An aspartate at the start of a helix, just where the chain emerges from a loop, was the landmark of this site on the putative sigma-54 modulation protein from Wenyingzhuangia. The binder was an antibody Fv, numbered here sequentially along each chain. All structures and effects on binding were computed, and none was tested by experiment.

Target sequence: MEINFEYPNVSASDRLEAYAIEKLKNLDVKYNFLINADVYFKKENTTSDKTGAICGIRIHGNGVTFFAEASKDNFENAVLEVIKELEPQLKKKKSKLASH

Starting design: VH: QVQLQQSDAELVKPGASVKISCKASGYTFTNYDMHWAKQKPEQGLEWIGYINPGNGNTKYNEKFKGKATLTADKSSSTAYMQLNSLTSEDSAVYFCKRESFKHWGQGTTLTVSS VL: DIQMTQSPASLSVSVGETVTITCRASENIKVYLAWYQQKQGKSPQLLVYAVSTLGDGVPSRFSGSGSGTQYSLKINSLQSEDFGSYYCQHYGIDYVTFGGGTRLEIK

Backbone model:
Amino acid sequence: MEINFEYPNVSASDRLEAYAIEKLKNLDVKYNFLINADVYFKKENTTSDKTGAICGIRIHGNGVTFFAEASKDNFENAVLEVIKELEPQLKKKKSKLASH
Amino acid sequence: QVQLQQSDAELVKPGASVKISCKASGYTFTNYDMHWAKQKPEQGLEWIGYINPGNGNTKYNEKFKGKATLTADKSSSTAYMQLNSLTSEDSAVYFCKRESFKHWGQGTTLTVSS
Amino acid sequence: DIQMTQSPASLSVSVGETVTITCRASENIKVYLAWYQQKQGKSPQLLVYAVSTLGDGVPSRFSGSGSGTQYSLKINSLQSEDFGSYYCQHYGIDYVTFGGGTRLEIK
């Protein structure tokens, strides 16, 4: 699966990319119909230390798009939440493909 | 296409200072930290530090504090490393490297000769 | 600071052989490891990042693996262009550490 990163108004991070790649690679092993993913990181202006680090992931799989976005206290936690939200969507698609 | 073009080789005397440049093209300069590394002949790589060109923030390997000063010029998309109080131990090839693993400058050879 | 111990320091092998180079970290570095190839007189070139992801245009005979404190670069069926130096790199939050390097020479 090809993975692309975008950083609207935040600095790029080799560590964030590696973290996201690990999580997406785990999904790619479980769901063999995935083609590519677009990952973005952005920051909200907030005085709260509990939110403001945003991750969004769009996964494309042979004519189907899966999407989730989360805002957390840091970008790594945002990635984890997005993966958690994507997996039910991917399980549903996998079940439909297995029936053929 | 991302390119990092470093300044030419330098021959300098002990005690002098030198400023090595790394001109970036093919990407948004302010979105990526710029790292610097040192490689002495027949030795490994040493990390010197990085600069965030967007806000000027720097971080240095403790070994290079006081030796190296990192700056960036947004208008020319150029990162700079100044090395002070040169000795023969500073003779090396110096590389700039953009954060994202993939892009290194071609290296700048510094020779400090009495 | 994290220490990276790379082995072997040098290796003499023939074209067509399979080689494994290892890096040991002084603590768990998770996925934050890259591998570079460096030809003499040139800048390092990315081979692998995030432990096992091949860089663009890198031949599939290269592979990375590992977790925790033990990481490896494997080169299957060496080609003549694969001789040179190899470095692992850990990238921490605010610092970078390189392994000591492995010189791969033709037998």
């Amino acid at each position: 699966m090809e993975i692309n990163f975008e950083y609207p108004n935040v600095s790029a991070s080799d560590r964030l990319e590696a973290y996201a790649i690990e999580k997406l690679k785990n999904l790619d092993v479980k769901y063999n119909f995935l083609i590519n993913a677009d990952v973005y990181f952005k920051k909200e202006n907030t005085t709260s230390d509990k939110t403001g680090a945003i991750c969004g992931i769009r996964i494309h799989g042979n004519g189907v798009t899966f999407f989730a976005e989360a805002s957390k206290d840091n970008f790594e936690n945002a990635v984890l939440e997005v993966i958690k939200e994507l997996e039910p969507q991917l399980k549903k698609k996998k079940s439909k493909l297995a029936s053929h | 296409q991302v390119q990092l073009q470093q300044s030419d080789a330098e021959l300098v005397k002990p005690g002098a200072s030198v400023k090595i440049s790394c001109k970036a093209s093919g990407y948004t300069f302010t979105n990526y930290d710029m790292h610097w590394a040192k490689q002495k002949p027949e030795q490994g790589l040493e990390w010197i530090g990085y600069i965030n060109p967007g806000n000027g923030n720097t971080k240095y390997n403790e070994k290079f504090k006081g030796k190296a000063t990192l700056t960036a010029d947004k208008s020319s998309s150029t990162a700079y490393m100044q090395l002070n109080s040169l000795t023969s131990e500073d003779s090396a090839v110096y590389f700039c490297k953009r954060e994202s693993f993939k892009h290194w400058g071609q290296g700048t050879t510094l020779t400090v000769s009495s | 600071d994290i220490q990276m111990t790379q082995s072997p320091a040098s290796l003499s092998v023939s074209v067509g052989e399979t080689v494994t180079i290892t890096c040991r970290a002084s603590e768990n570095i998770k996925v934050y490891l890259a591998w570079y190839q460096q030809k003499q007189g040139k800048s390092p070139q990315l081979l692998v990042y995030a432990v096992s992801t091949l860089g663009d245009g890198v031949p599939s005979r290269f592979s990375g693996s590992g977790s925790g404190t033990q990481y490896s670069l494997k080169i299957n069926s060496l080609q003549s262009e694969d001789f040179g130096s190899y470095y692992c790199q850990h990238y921490g939050i605010d610092y970078v550490t390189f392994g000591g390097g492995t010189r791969l020479e033709i037998k």

That aspartate, target Asp14, sat against CDR-H3 and formed a salt bridge with heavy-chain Lys97. The other heavy-chain loops met the preceding Ser11 and Ala12, while the light chain followed the target helix from Asp14 to Lys25. Each design was built on the best one so far, the baseline, and compared with it.

Bearing the light-chain A50M and T53Y swaps, the binder was predicted to bind the target far less strongly. In CDR-L2, Ala50 had rested against target Ala18 and Ile21, and Thr53 had hydrogen-bonded to target Lys25. The variant could not be placed reliably. Larger side chains may have crowded the helix, though neither swap could be blamed individually.

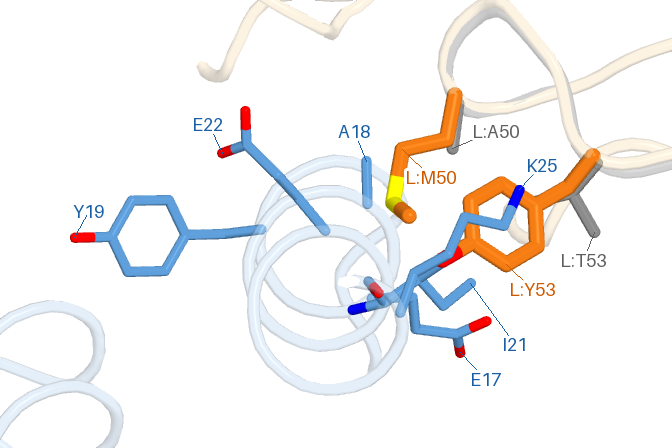
Light-chain A50M and T53Y laid onto the earlier pose, with old side chains gray, new ones orange and target residues, including Ala18, Ile21 and Lys25, blue. These views use one predicted model apiece and draw its polar contacts as dashes; the text follows the consensus of the predictions, so the two can differ.

The modelled interaction suffered badly with heavy-chain F101Y and light-chain Y32L. Phe101 in CDR-H3 had lain against target Asp14, and Tyr32 in CDR-L1 had covered target Arg15 and Ala18. One swap added a hydroxyl and the other removed a ring, but no dependable complex emerged and their effects could not be separated.

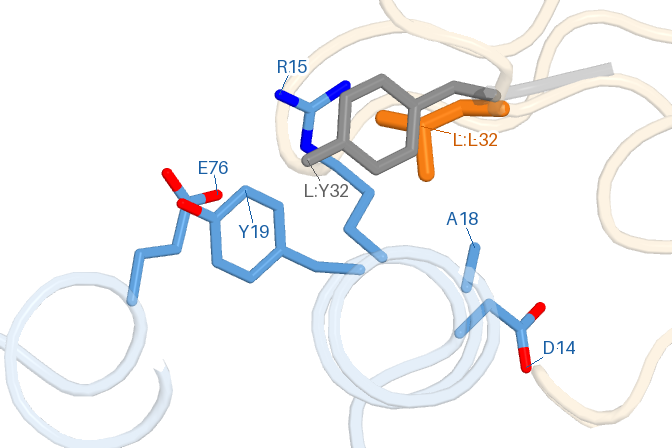
Light-chain Y32L laid onto the earlier pose, near target Asp14, Arg15 and Ala18.

Taken together, heavy-chain E99D and light-chain I93K were predicted to disfavor binding strongly. Glu99 in CDR-H3 had touched target Ser13 and Asp14 and hydrogen-bonded to the Asp14 backbone, while Ile93 in CDR-L3 had leaned on target Arg15. The binding geometry became uncertain. A shorter acid might have missed the backbone, or the lysine might have been repelled by the arginine.

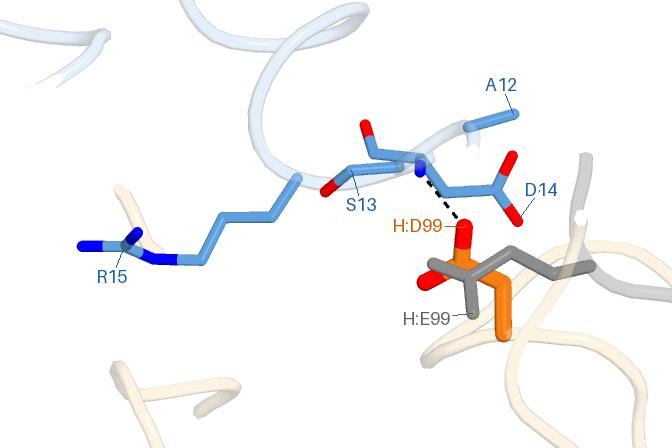
Heavy-chain E99D beside target Ser13, Asp14 and Arg15.

With only heavy-chain E99D in place, the binder fell far below the baseline in predicted binding. Again there was no trustworthy pose, so losing one methylene was enough without the light-chain swap. Aspartate probably kept the awkward negative charge near target Asp14 while lacking the reach for the backbone hydrogen bond.

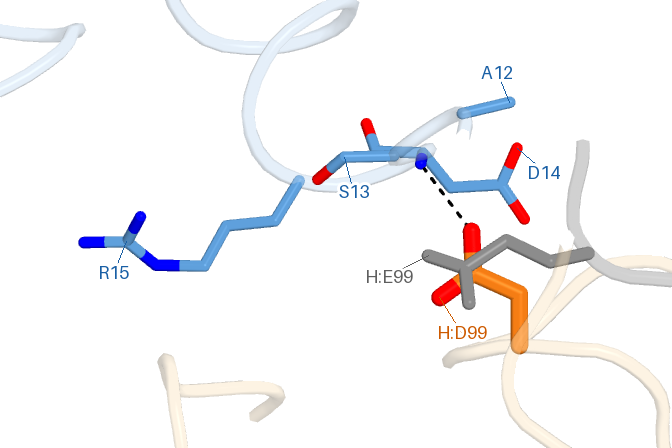
Heavy-chain E99D alone, with the target stretch from Ala12 to Arg15.

Computed binding strength for the heavy-chain S100K variant was about level with the baseline. The CDR-H3 backbone kept its hydrogen bond to target Asp14, and the lysine added contact with target Ala12 and a salt bridge to Glu17. The cost of ordering and desolvating a flexible charge may have cancelled the gain. Serine stayed.

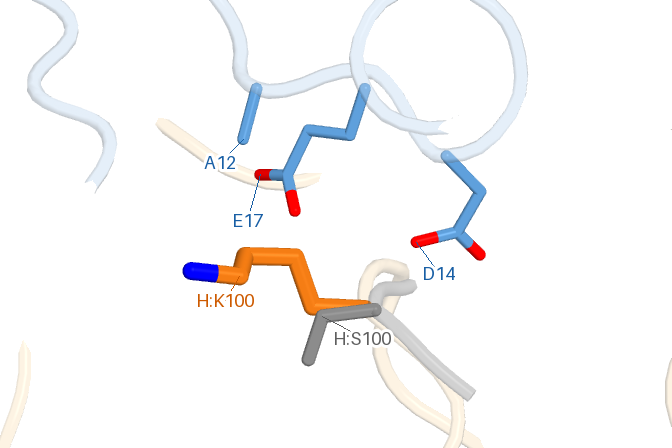
Heavy-chain S100K with target Ala12, Asp14 and Glu17.

Bearing light-chain Y32T, the binder was expected to bind far less strongly. Without the ring that had covered target Arg15 and Ala18, the binder found no convincing position. Since the design carrying leucine here had also fared badly, a broad aromatic face was probably what this patch required.

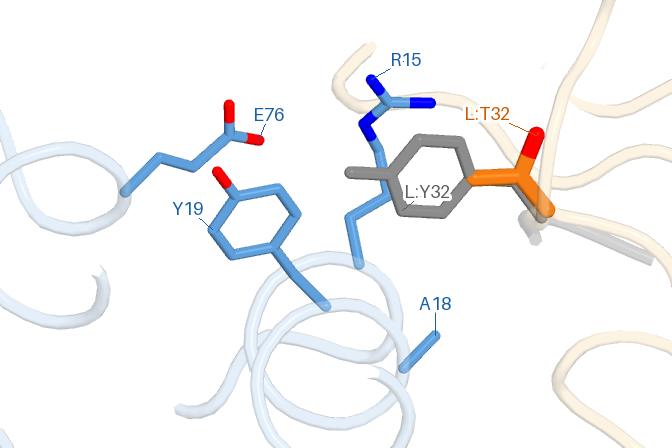
Light-chain Y32T laid onto the earlier pose, near target Arg15, Ala18 and Tyr19.

The predicted interaction between the target and the light-chain V31R variant suffered severely. This CDR-L1 valine had fitted against target Ala18 and Glu22. Arginine could in principle pair with that glutamate, but the complex was too uncertain to show it. The spot may suit a compact, nonpolar side chain better, and valine remained in the baseline.

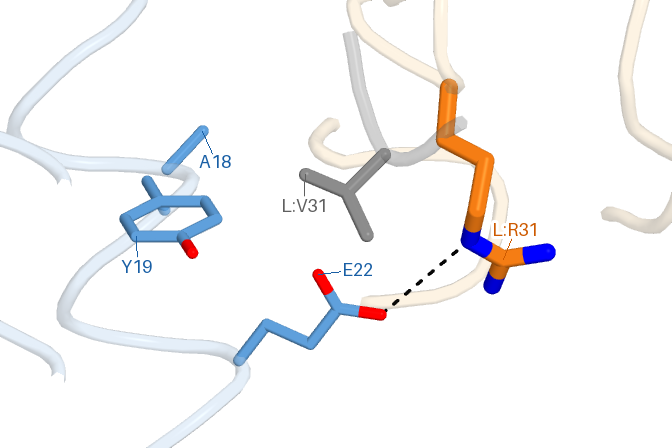
Light-chain V31R with target Ala18, Tyr19 and Glu22.

Taken on its own, light-chain Y91D was computed to disfavor binding heavily. Tyr91 in CDR-L3 had spanned target Asp14, Arg15 and Ala18, with its backbone hydrogen-bonded to Arg15. No reliable arrangement survived the swap. Aspartate removed the ring and would have brought another negative charge near Asp14, and either could have mattered.

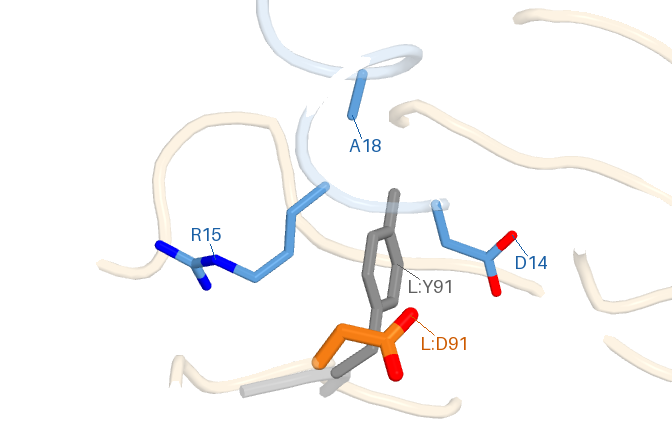
Light-chain Y91D with target Asp14, Arg15 and Ala18.

With heavy-chain E99N and light-chain K30D in place, the binder greatly underperformed the baseline in the predictions. Lys30 in CDR-L1 had made no lasting contact, whereas Glu99 had held the backbone of target Asp14. The variant's own contacts could not be read with confidence. Asparagine is as short as aspartate, which fitted the idea that reach mattered, but the accompanying swap left the cause open.

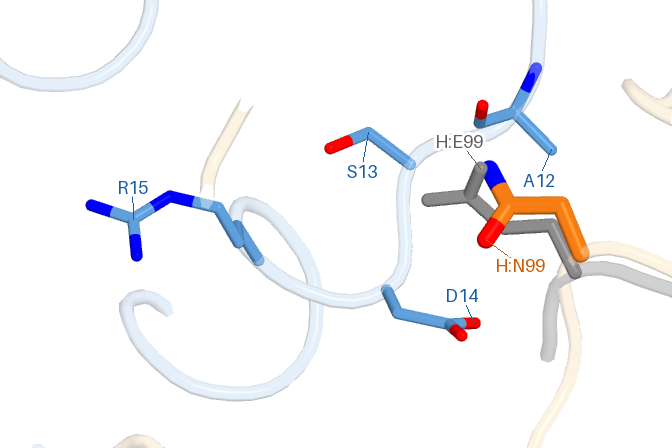
Heavy-chain E99N laid onto the earlier pose, beside target Ser13 and Asp14.

Predicted binding strength for the heavy-chain F101R variant was higher than for the baseline. Arginine still lay against target Asp14, as phenylalanine had, and now formed salt bridges with both Asp14 and Glu17. Matching this acidic patch apparently outweighed the loss of a hydrogen bond from heavy-chain Asn52 to target Ser11. This design became the baseline.

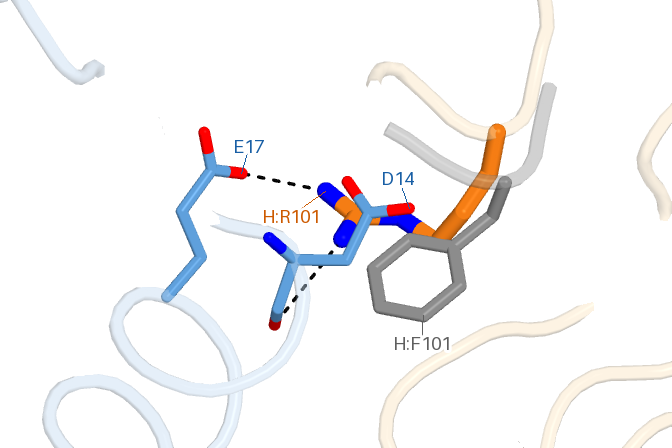
Heavy-chain F101R with target Asp14 and Glu17.

Bearing heavy-chain N31Y, the binder was predicted to bind much less strongly. Asn31 in CDR-H1 had made a backbone-to-backbone hydrogen bond with target Ala12. Tyrosine kept it and added hydrogen bonds to target Asn9 and Ser11, so the contacts did not explain the loss. The swap was dropped.

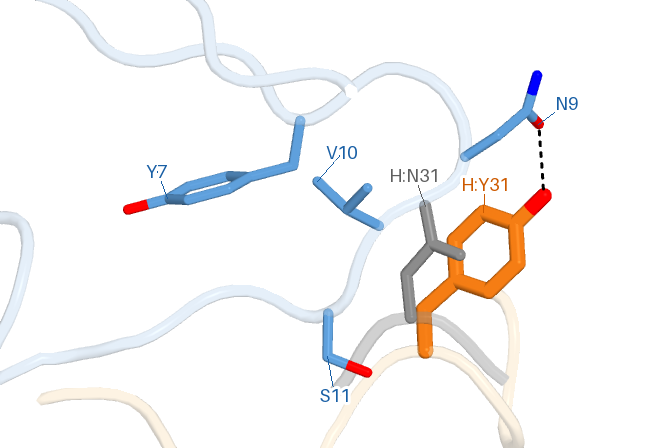
Heavy-chain N31Y by target Tyr7, Asn9 and Ser11.

The modelled interaction between the target and the light-chain K30Y variant benefited. Where lysine had found no steady partner, tyrosine settled against target Tyr19 and Glu22. The ring seemed to extend the interface over a stretch of helix that a mobile, well-solvated lysine had left unused. It was carried forward.

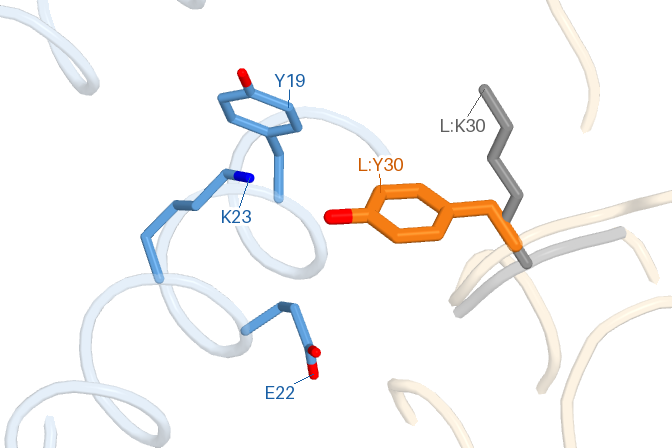
Light-chain K30Y with target Tyr19, Glu22 and Lys23.

On its own, heavy-chain Y32S appeared to disfavor binding in the models. This CDR-H1 tyrosine had pressed on target Ala12, which serine only grazed. Across the interface, light-chain Tyr30 also lost its contact with target Tyr19, suggesting that the heavy-chain ring helped seat the whole Fv. Tyrosine stayed.

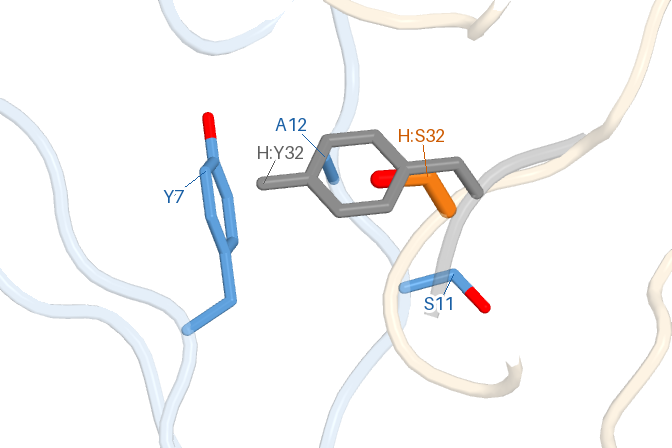
Heavy-chain Y32S with target Tyr7, Ser11 and Ala12.

With light-chain Y91F in place, the binder was predicted to outperform the baseline. Phenylalanine preserved the contacts with target Asp14, Arg15 and Ala18 and the backbone hydrogen bond to Arg15. Elsewhere, light-chain Tyr30 gained a hydrogen bond to target Lys23, and light-chain Tyr49 bonded to the side chain and backbone of Asp14, although heavy-chain Arg101 lost its salt bridge to that aspartate. Read alongside Y91D, this suggested that the ring was the useful part and that shedding the hydroxyl let its neighbors settle. The swap was kept.

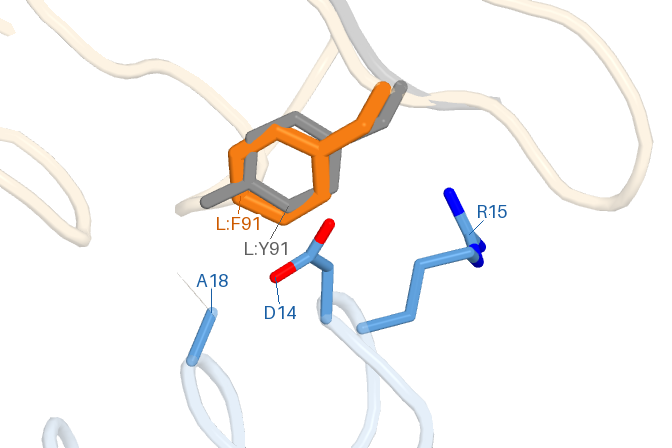
Light-chain Y91F with target Asp14, Arg15 and Ala18.

Expected binding strength for the design with heavy-chain N31S and R101F was lower than for the baseline. Serine retained the backbone bond to target Ala12 but lacked the hydrogen bond that Asn31 by then made to the target Tyr7 backbone. Phenylalanine gave up the salt bridge to target Glu17, and light-chain Tyr49 lost its hold on Asp14 and Glu17. The result agreed with the earlier gain from arginine, though serine may have contributed. Neither swap was retained.

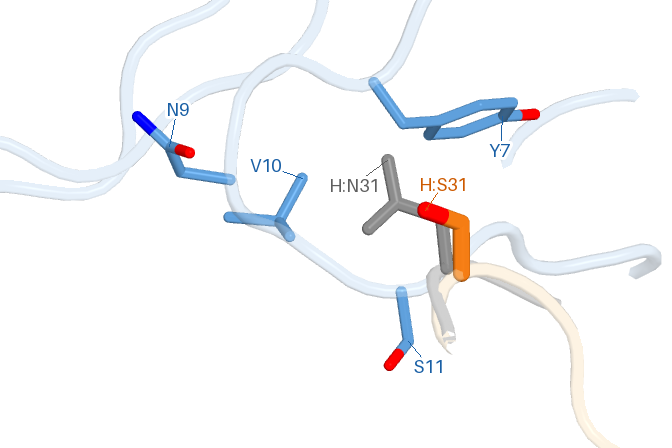
Heavy-chain N31S by target Tyr7, Asn9 and Ser11.

Bearing heavy-chain N31T and D33P, the binder was predicted to bind more strongly. Threonine traded the hydrogen bond to the target Tyr7 backbone for packing against that residue, and kept the backbone bond to Ala12. Proline brushed target Ser11 and Ala12, where Asp33 had made no persistent contact. Heavy-chain Asn52 regained its bond to Ser11, and heavy-chain Glu99 added contact with Ala12. Both new residues restrict backbone motion and may have steadied CDR-H1, but the credit could not be divided. Both were kept.

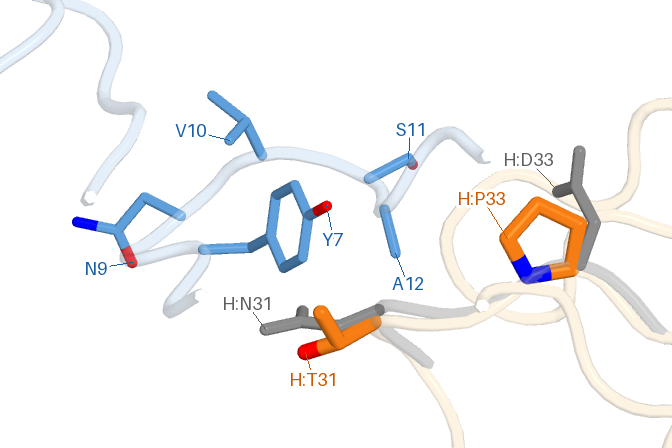
Heavy-chain N31T and D33P along the target loop from Tyr7 to Ala12.

That design was the best overall, with predicted binding far better than at the start. It carried heavy-chain N31T, D33P and F101R with light-chain K30Y and Y91F.

Final design: VH: QVQLQQSDAELVKPGASVKISCKASGYTFTTYPMHWAKQKPEQGLEWIGYINPGNGNTKYNEKFKGKATLTADKSSSTAYMQLNSLTSEDSAVYFCKRESRKHWGQGTTLTVSS VL: DIQMTQSPASLSVSVGETVTITCRASENIYVYLAWYQQKQGKSPQLLVYAVSTLGDGVPSRFSGSGSGTQYSLKINSLQSEDFGSYYCQHFGIDYVTFGGGTRLEIK

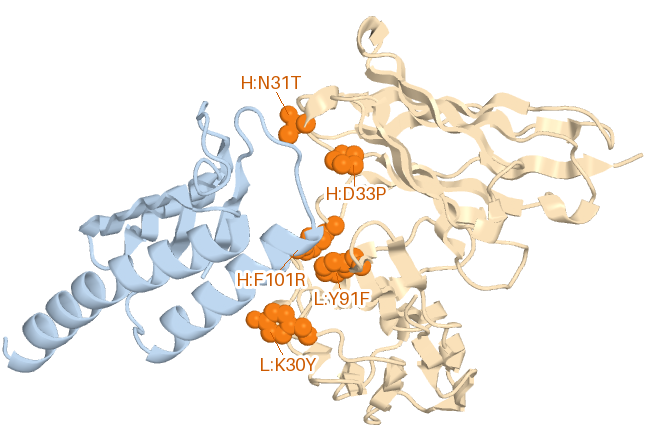
The whole final complex, with the target pale blue, the binder pale orange and side chains that differ from the start as orange spheres.

The predictions favored a binder that met target Asp14 and Glu17 with positive charge, from heavy-chain Lys97 and Arg101, and kept the full reach of heavy-chain Glu99 to the Asp14 backbone. Along the helix they favored aromatic rings at light-chain positions 32 and 91 over target Arg15 and Ala18, with phenylalanine preferred at 91, and a tyrosine at light-chain 30 against target Tyr19. Compact residues suited light-chain 31, 50 and 53. At the target loop, the preferred arrangement was heavy-chain Tyr32 flanked by Thr31 and Pro33 together.

They argued against shortening heavy-chain Glu99, stripping the interface rings, enlarging light-chain 50 and 53 together, or putting a large side chain at position 31 of either chain. An extra salt bridge or hydrogen bond did not by itself ensure better predicted binding.